# Fitting a helical minibinder to ATP synthase subunit F

A largely nonpolar protein surface poses a problem of fit. Its side chains offer few directional bonds, so a binder must cover them closely without crowding them or stranding its own polar groups away from water. The surface here belonged to ATP synthase subunit F from a candidate-phylum bacterium, and the starting binder was a 64-residue helical miniprotein. Every structure and every effect on binding described below was computed, a prediction model's judgement of the interface rather than a measurement.

Target sequence: MSGRALAIVGKRSTVMPFLATGARVVYVRKGECVKTVEDLIEDGMKIIFFTEEFIDELSEILLKYRTQTLPCLIPIPSGRGKTRIAIERIRGVIKKAVGADIFLEER

Starting binder: DSDLATMLLAAVEALLKADKPVSPPAKKVIKELEKILDESDDFSEEEEQEVLIKVIKKIAKVIN

The predicted pose of the binder on its target:
């Protein structure tokens, strides 16, 4: 496989559309996600998205890497969301992380 | 359950951790993600999937 730094893991029906992203897409069934994610981490993946139905299966890995800067293990939502409050939080996080300069680069 | 905005927040934080110091391409992607988040209140489930694909594609382009 390529030396990509971003992977997407989950059931084929859920993650197949993400082939369009150019990321490394890996199909797994129940019971296969731990080994797959461990292999992706060993391959040097920096960001690993996984579909949320695997969150319980991955609990040990999520705990192991919780305090590390990388890799980042991110659940993909089920497609239901009400995001208004989260949008305001994300905007604040972006401003703190990169500063006002990214929004006022013409200053 | 997880939602679009929570995933996008985690993705922005991951991008900032993966791209140190924050490169100009990464700053551009972060600004684009902010615009998408501002527009996301009214997304249908189909629109949310398309947005997720678009966002992950932009992040992958920066870090791959």
């Amino acid at each position: 496989m390529s030396g990509r730094a971003l992977a997407i893991v989950g059931k084929r029906s859920t993650v197949m559309p993400f082939l369009a992203t150019g990321a490394r897409v890996v199909y797994v069934r129940k019971g296969e996600c731990v080994k797959t994610v461990e292999d992706l981490i060993e391959d040097g993946m920096k960001i690993i998205f996984f579909t949320e139905e695997f969150i319980d299966e991955l609990s040990e890995i999520l705990l192991k890497y919780r305090t590390q800067t990388l890799p980042c293990l991110i659940p993909i939502p089920s497609g239901r969301g009400k995001t208004r409050i989260a949008i305001e939080r994300i905007r604040g996080v972006i401003k703190k992380a990169v500063g006002a300069d990214i929004f006022l680069e013409e200053r | 359950d997880s939602d679009l905005a929570t995933m996008l927040l985690a993705a922005v934080e991951a991008l900032l951790k993966a791209d140190k110091p924050v490169s100009p391409p990464a700053k551009k992607v972060i600004k684009e993600l902010e615009k998408i988040l501002d527009e996301s209140d009214d997304f249908s489930e189909e629109e949310e999937q398309e947005v997720l694909i678009k966002v992950i594609k932009k992040i992958a382009k920066v870090i791959n």

The binder's first helix lay across the target's I47, F49, C72 and I74, while its third covered L6, I8, P17, F18 and T21. Each design made replacements in the binder and was compared with the baseline, the best design up to that point.

## The rim and the third helix

The first design carried D3P, in helix 1, where the aspartate only grazed the target's P77 and G81 to T83. The model found it about as likely to bind as the start. Proline rested against the target's P77 and G79, but a salt bridge from binder D38 to target R91 disappeared, perhaps offsetting any gain. The baseline stayed.

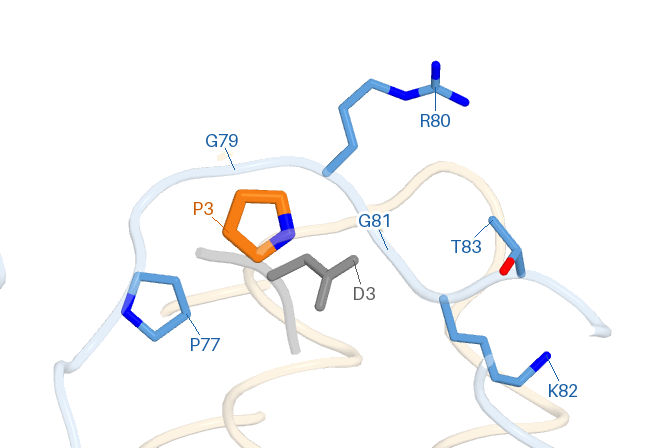
D3P beside target P77 and G79 to T83, with the old side chain gray, the new one orange and target residues blue. The close-ups each come from a single predicted structure, whose polar contacts are dashed; the discussion ignores those that don't recur across predictions.

Next came E39K+L52Y+I63V. E39 had no steady partner, L52 lay against the target's F18 and P77, and I63 against its A5, L6 and I47. This design was more likely to bind, by the model, and became the baseline. In a shifted pose, Y52 also reached target I76, V63 gave up I47, K39 remained free and the D38 salt bridge was lost. The broader ring at 52 is a plausible cause, though it was not tested alone.

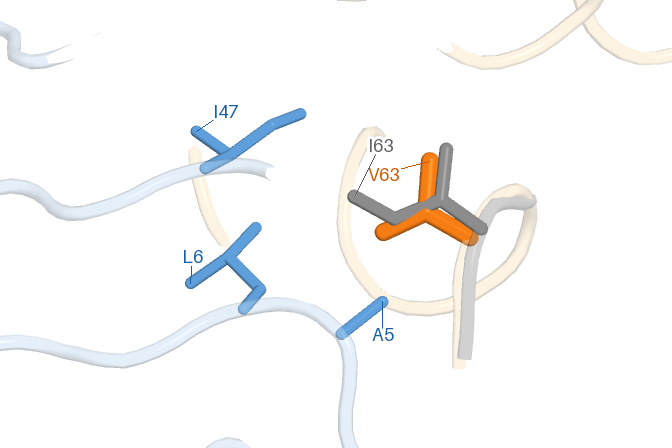
I63V near target A5, L6 and I47, with the old binder laid onto the new pose.

In A10I+I59Y+N64Q, the residues replaced had touched target I74, touched L6, and hydrogen-bonded to the backbone of A5 and L6, respectively. Predicted binding became far less likely, and the model could not place the binder with confidence. All three side chains grew, so crowding or disturbed hydrogen bonds could have been responsible.

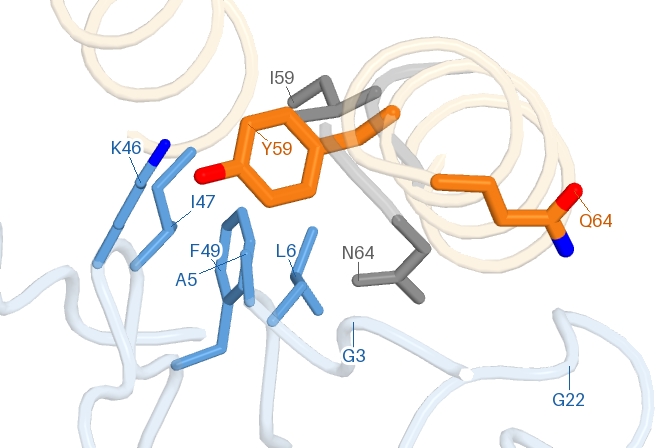
N64Q and I59Y overlaid on the earlier pose, near target A5, L6 and I47.

## The strands and their flanking loops

K17R altered a helix 1 lysine lying along the target's T69, L70 and C72. The modelled likelihood of binding hardly moved, and the baseline was retained. Arginine kept the positive charge and the contacts with T69 and C72, but not L70. Elsewhere, binder N64 gained a hydrogen bond to the backbone of target G22, while contacts with K46 and L6 were lost.

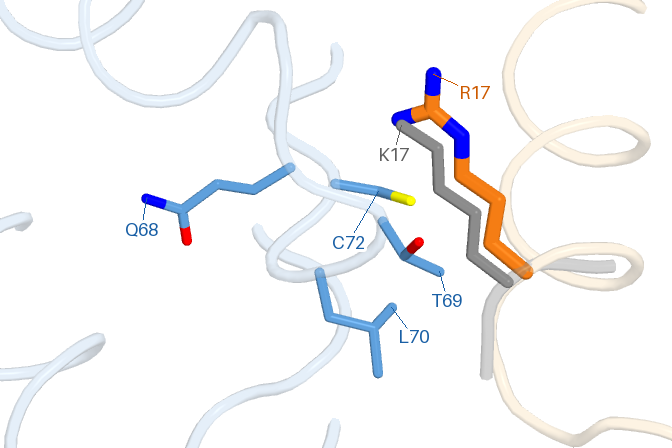
K17R beside target T69, L70 and C72, with the old binder laid onto the new pose.

A14F+Q49T+K57R changed an alanine nestled against target I47 and C72, a glutamine skimming T14 and P17, and a lysine resting on T21. By the model, the result was much less likely to bind, with no reliable placement. A phenyl ring may not fit where a methyl group already met the target, but the combination left that unproven.

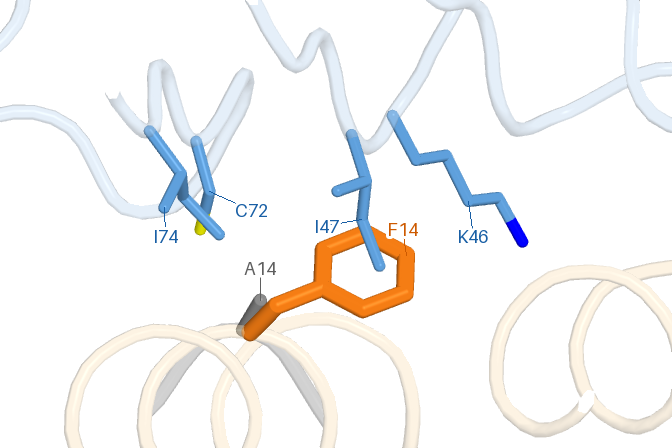
A14F overlaid on the earlier pose, among target K46, I47, C72 and I74.

E48P replaced a helix 3 glutamate that made no lasting contact with the target. The predicted chance of binding fell sharply, and the pose became uncertain. Proline lacks the amide hydrogen that a helix uses for its backbone bonds, so it probably distorted a helix that carried much of the interface.

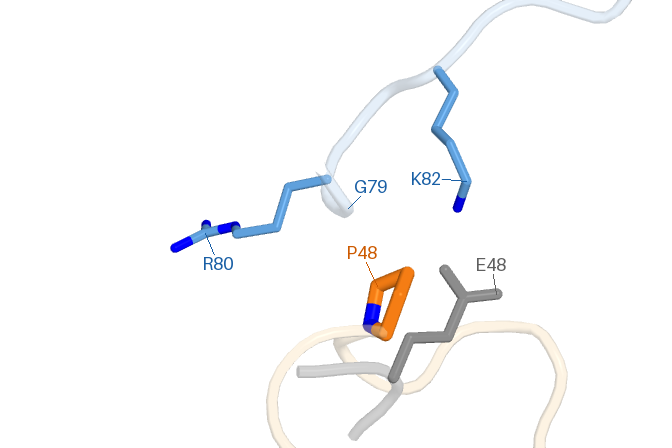
E48P overlaid on the earlier pose, near target G79, R80 and K82.

With M7N, the residue replaced was a helix 1 methionine touching the target's F49 and P77. The model judged this design less likely to bind. The binder adopted a different pose, in which N7 merely brushed target C72. A short polar amide was presumably a poor cover for that nonpolar patch.

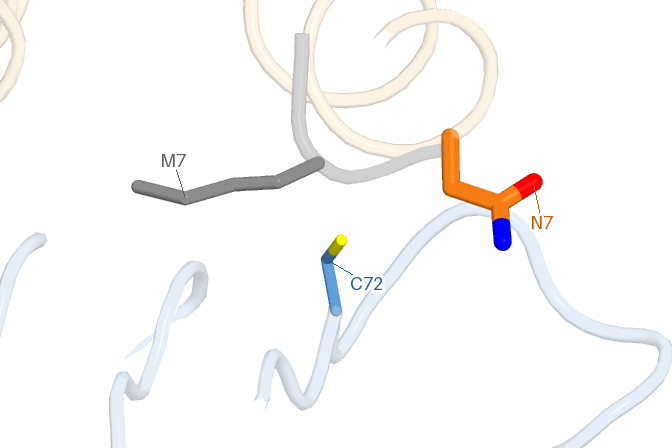
M7N and target C72, with the old binder laid onto the new pose.

K57R was then tried alone, on the lysine that rested against target T21. Binding became more likely in the prediction, and the replacement was carried forward. Arginine kept T21 and added a hydrogen bond to the backbone of target A20, probably helped by its longer reach. This also made K57R an unlikely culprit in A14F+Q49T+K57R.

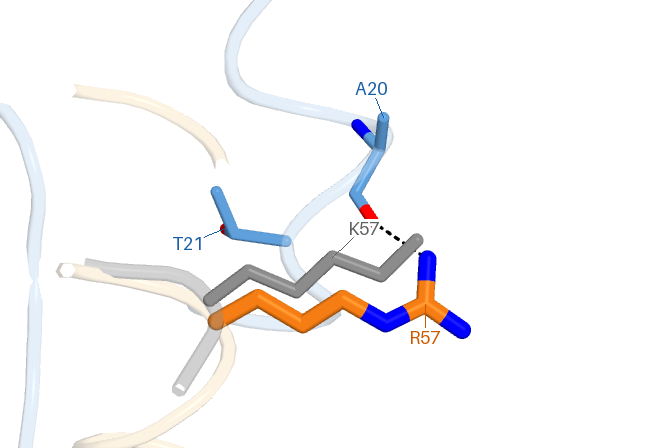
K57R beside target A20 and T21.

M7F returned to the methionine on target F49 and P77. This design was more likely to bind, according to the model, and took over as baseline. The ring kept both partners and added I74 and I76, suggesting that a broad, rigid hydrophobe filled the patch better than a slender, flexible one.

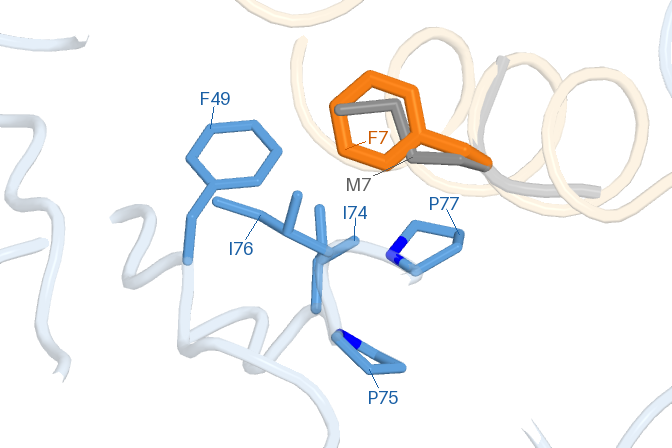
M7F among target F49 and I74 to P77, with the old binder laid onto the new pose.

A11D+L37Y+N64F involved an alanine just within reach of target I74, a helix 2 leucine with no steady partner, and the asparagine bonded to the backbone of target A5 and L6. The model rated binding far less likely and settled on no dependable pose. A carboxylate near I74 could be costly to bury, and phenylalanine has no side-chain amide for hydrogen bonding, but the effects could not be separated.

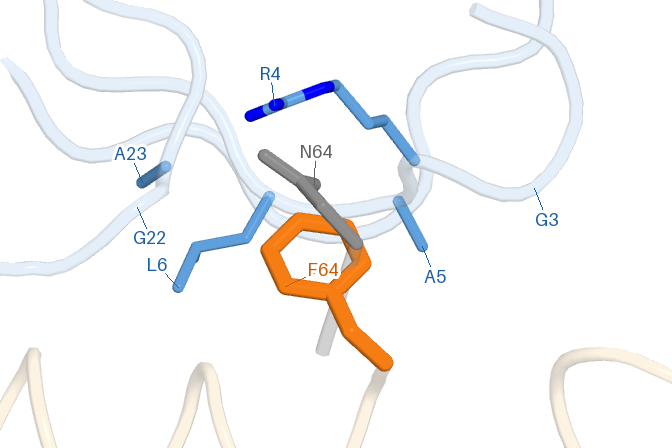
N64F near target G3 to L6, G22 and A23.

A10R+K17R replaced the alanine on target I74 and the lysine on T69 and C72. The pair was predicted to be more likely to bind, and both were kept. R10 lay along target I74 and P75, while R17 touched T69, L70 and C72 and hydrogen-bonded to the T69 backbone. Arginine can lay its aliphatic stem on a nonpolar surface while its charged tip finds water or a carbonyl. K17R alone had been neutral on an earlier baseline, which hints at a role for A10R or for the pairing.

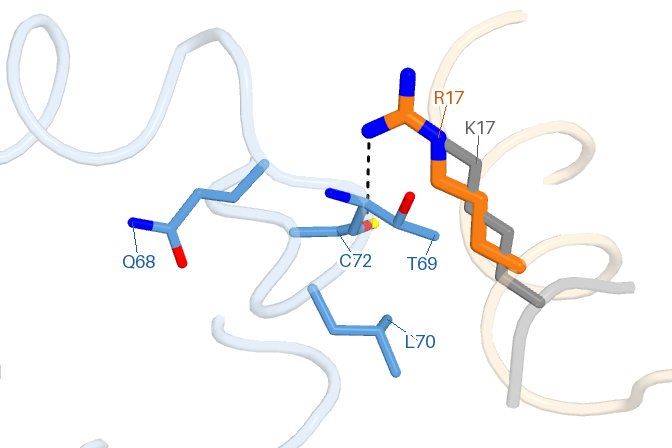
K17R beside target Q68, T69, L70 and C72.

F7L exchanged the ring that spanned the target's F49, I74, I76 and P77. The design was far less likely to bind, by the model. Leucine held only F49, and binder R10 lost target P75. Taken with the methionine and asparagine results, this suggested that position 7 needed reach and breadth as well as hydrophobicity.

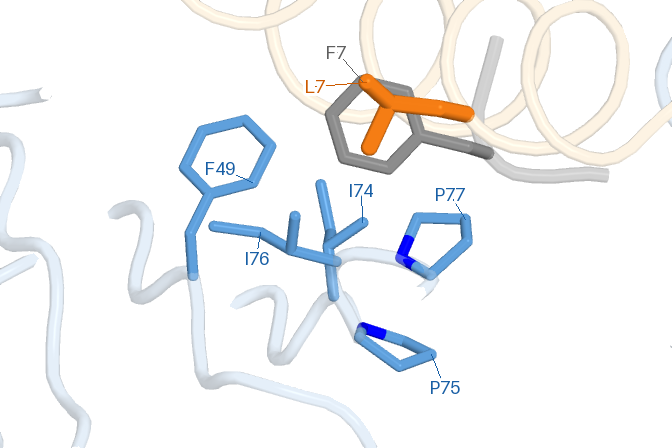
F7L among target F49 and I74 to P77.

## The edges of the interface

In D1S+I59T, the aspartate had been in glancing contact with target K82 and the isoleucine had rested on L6. The predicted likelihood of binding was essentially unchanged, so the baseline stood. S1 had no steady partner, and T59, also β-branched, still met L6. Target K46 gained a backbone hydrogen bond from binder A18 and a salt bridge with D19, but A18 lost its packing against K46 and I47, and Y52 lost I76. These changes may have cancelled out.

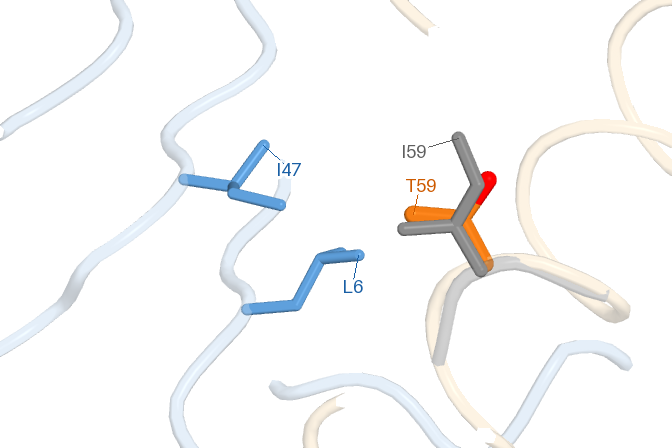
I59T near target L6 and I47, with the old binder laid onto the new pose.

D3P+D38E+I59T altered the aspartate now lying on target P77, an aspartate without a steady partner, and the isoleucine on L6. The model considered this combination less likely to bind. P3 and T59 kept those partners, and E38 found none. The pose shifted, with the same exchange of packing for polar bonds at target K46, and binder I56 lost L6. Since D3P and I59T had each appeared in neutral designs, the contacts singled out no clear cause.

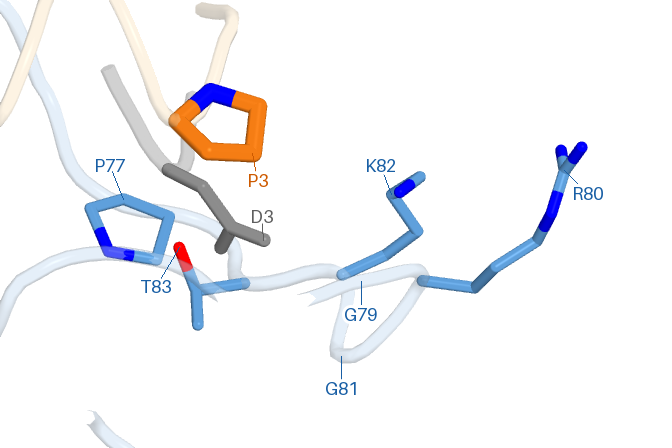
D3P beside target P77 and G79 to T83.

D3N+Y52R+I53V replaced residues touching, in turn, target P77; F18, I76 and P77; and P17 and F18. Modelled binding became much less likely. N3 moved to target G81, V53 kept its partners, and R52 lost I76. Binder F7 and R10 also let go of I74 and P75, respectively, despite new peripheral contacts with R4, G22 and R80. Exchanging an aromatic ring for a charged chain may have loosened the nonpolar centre, although Y52R was not isolated.

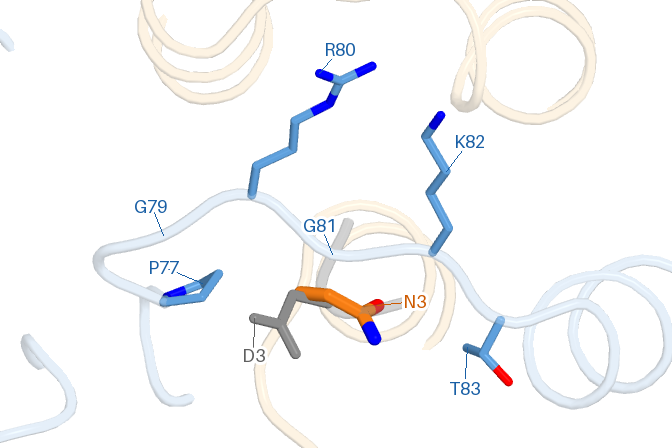
D3N beside target P77 and G79 to T83.

R10Y+A11Q+A60S changed the arginine along target I74 and P75, an alanine grazing I74, and another lightly touching L6, T21 and A23. This design was far less likely to bind in the model, which gave it no trustworthy pose. A rigid ring at 10, or larger polar groups in place of the alanines, might have obstructed close approach.

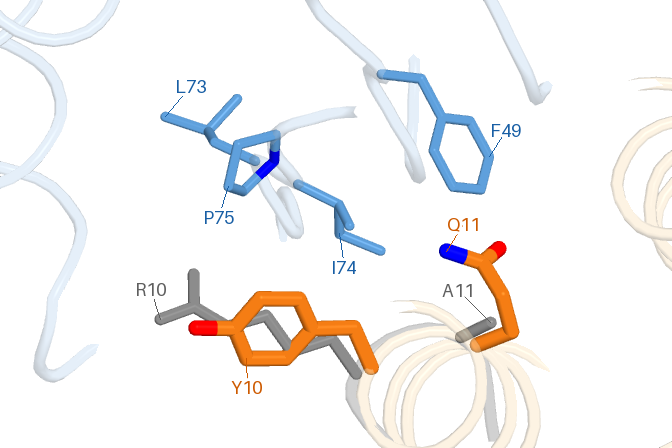
R10Y and A11Q overlaid on the earlier pose, near target F49, I74 and P75.

D1S+V12K+L16I replaced residues that brushed target K82, brushed I94 and lay against A97, respectively. The model found the design more likely to bind, and it became the baseline. None of the new side chains held a steady target contact. The pose shifted, binder A18 gained a backbone hydrogen bond to target K46, and I56 lost L6. These contacts do not readily explain the gain.

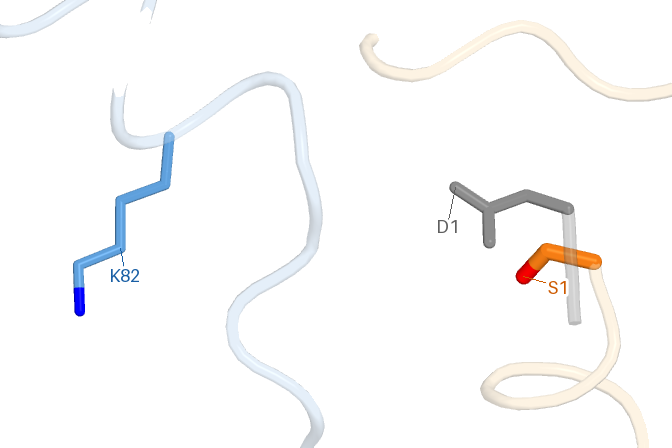
D1S near target K82.

## The interface as a whole

That last design was the best overall, with a confidently predicted interface, and by the model it was far more likely to bind than the start. It carried D1S+M7F+A10R+V12K+L16I+K17R+E39K+L52Y+K57R+I63V.

Final binder: SSDLATFLLRAKEALIRADKPVSPPAKKVIKELEKILDKSDDFSEEEEQEVYIKVIRKIAKVVN

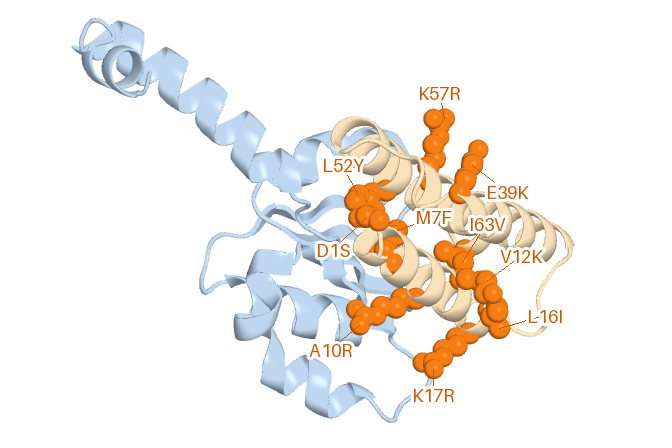
The final complex, with the target pale blue, the binder pale orange and side chains that differ from the start as orange spheres.

The predictions favored broad nonpolar cover over the target's F18, F49, I74, I76 and P77. Phenylalanine at binder position 7 had the clearest support. Y52, I53 and I56 completed that centre, while the small A14 and A18 sat against target I47, and I59 and V63 covered L6.

Around the rim, the favored designs used long or polar side chains: R10 along target I74, R17 bonded to the T69 backbone, and R57 on T21, although its bond to A20 was absent from the final model. Binder N64 bonded to the backbone of target A5 and L6, and E45 formed a salt bridge with R84.

The model disfavored asparagine or leucine at position 7 and proline at 48. With less certainty, because these came only in combinations, it also argued against rings at 10, 14 or 59, larger polar residues at 11, a charge at 52, and replacing N64.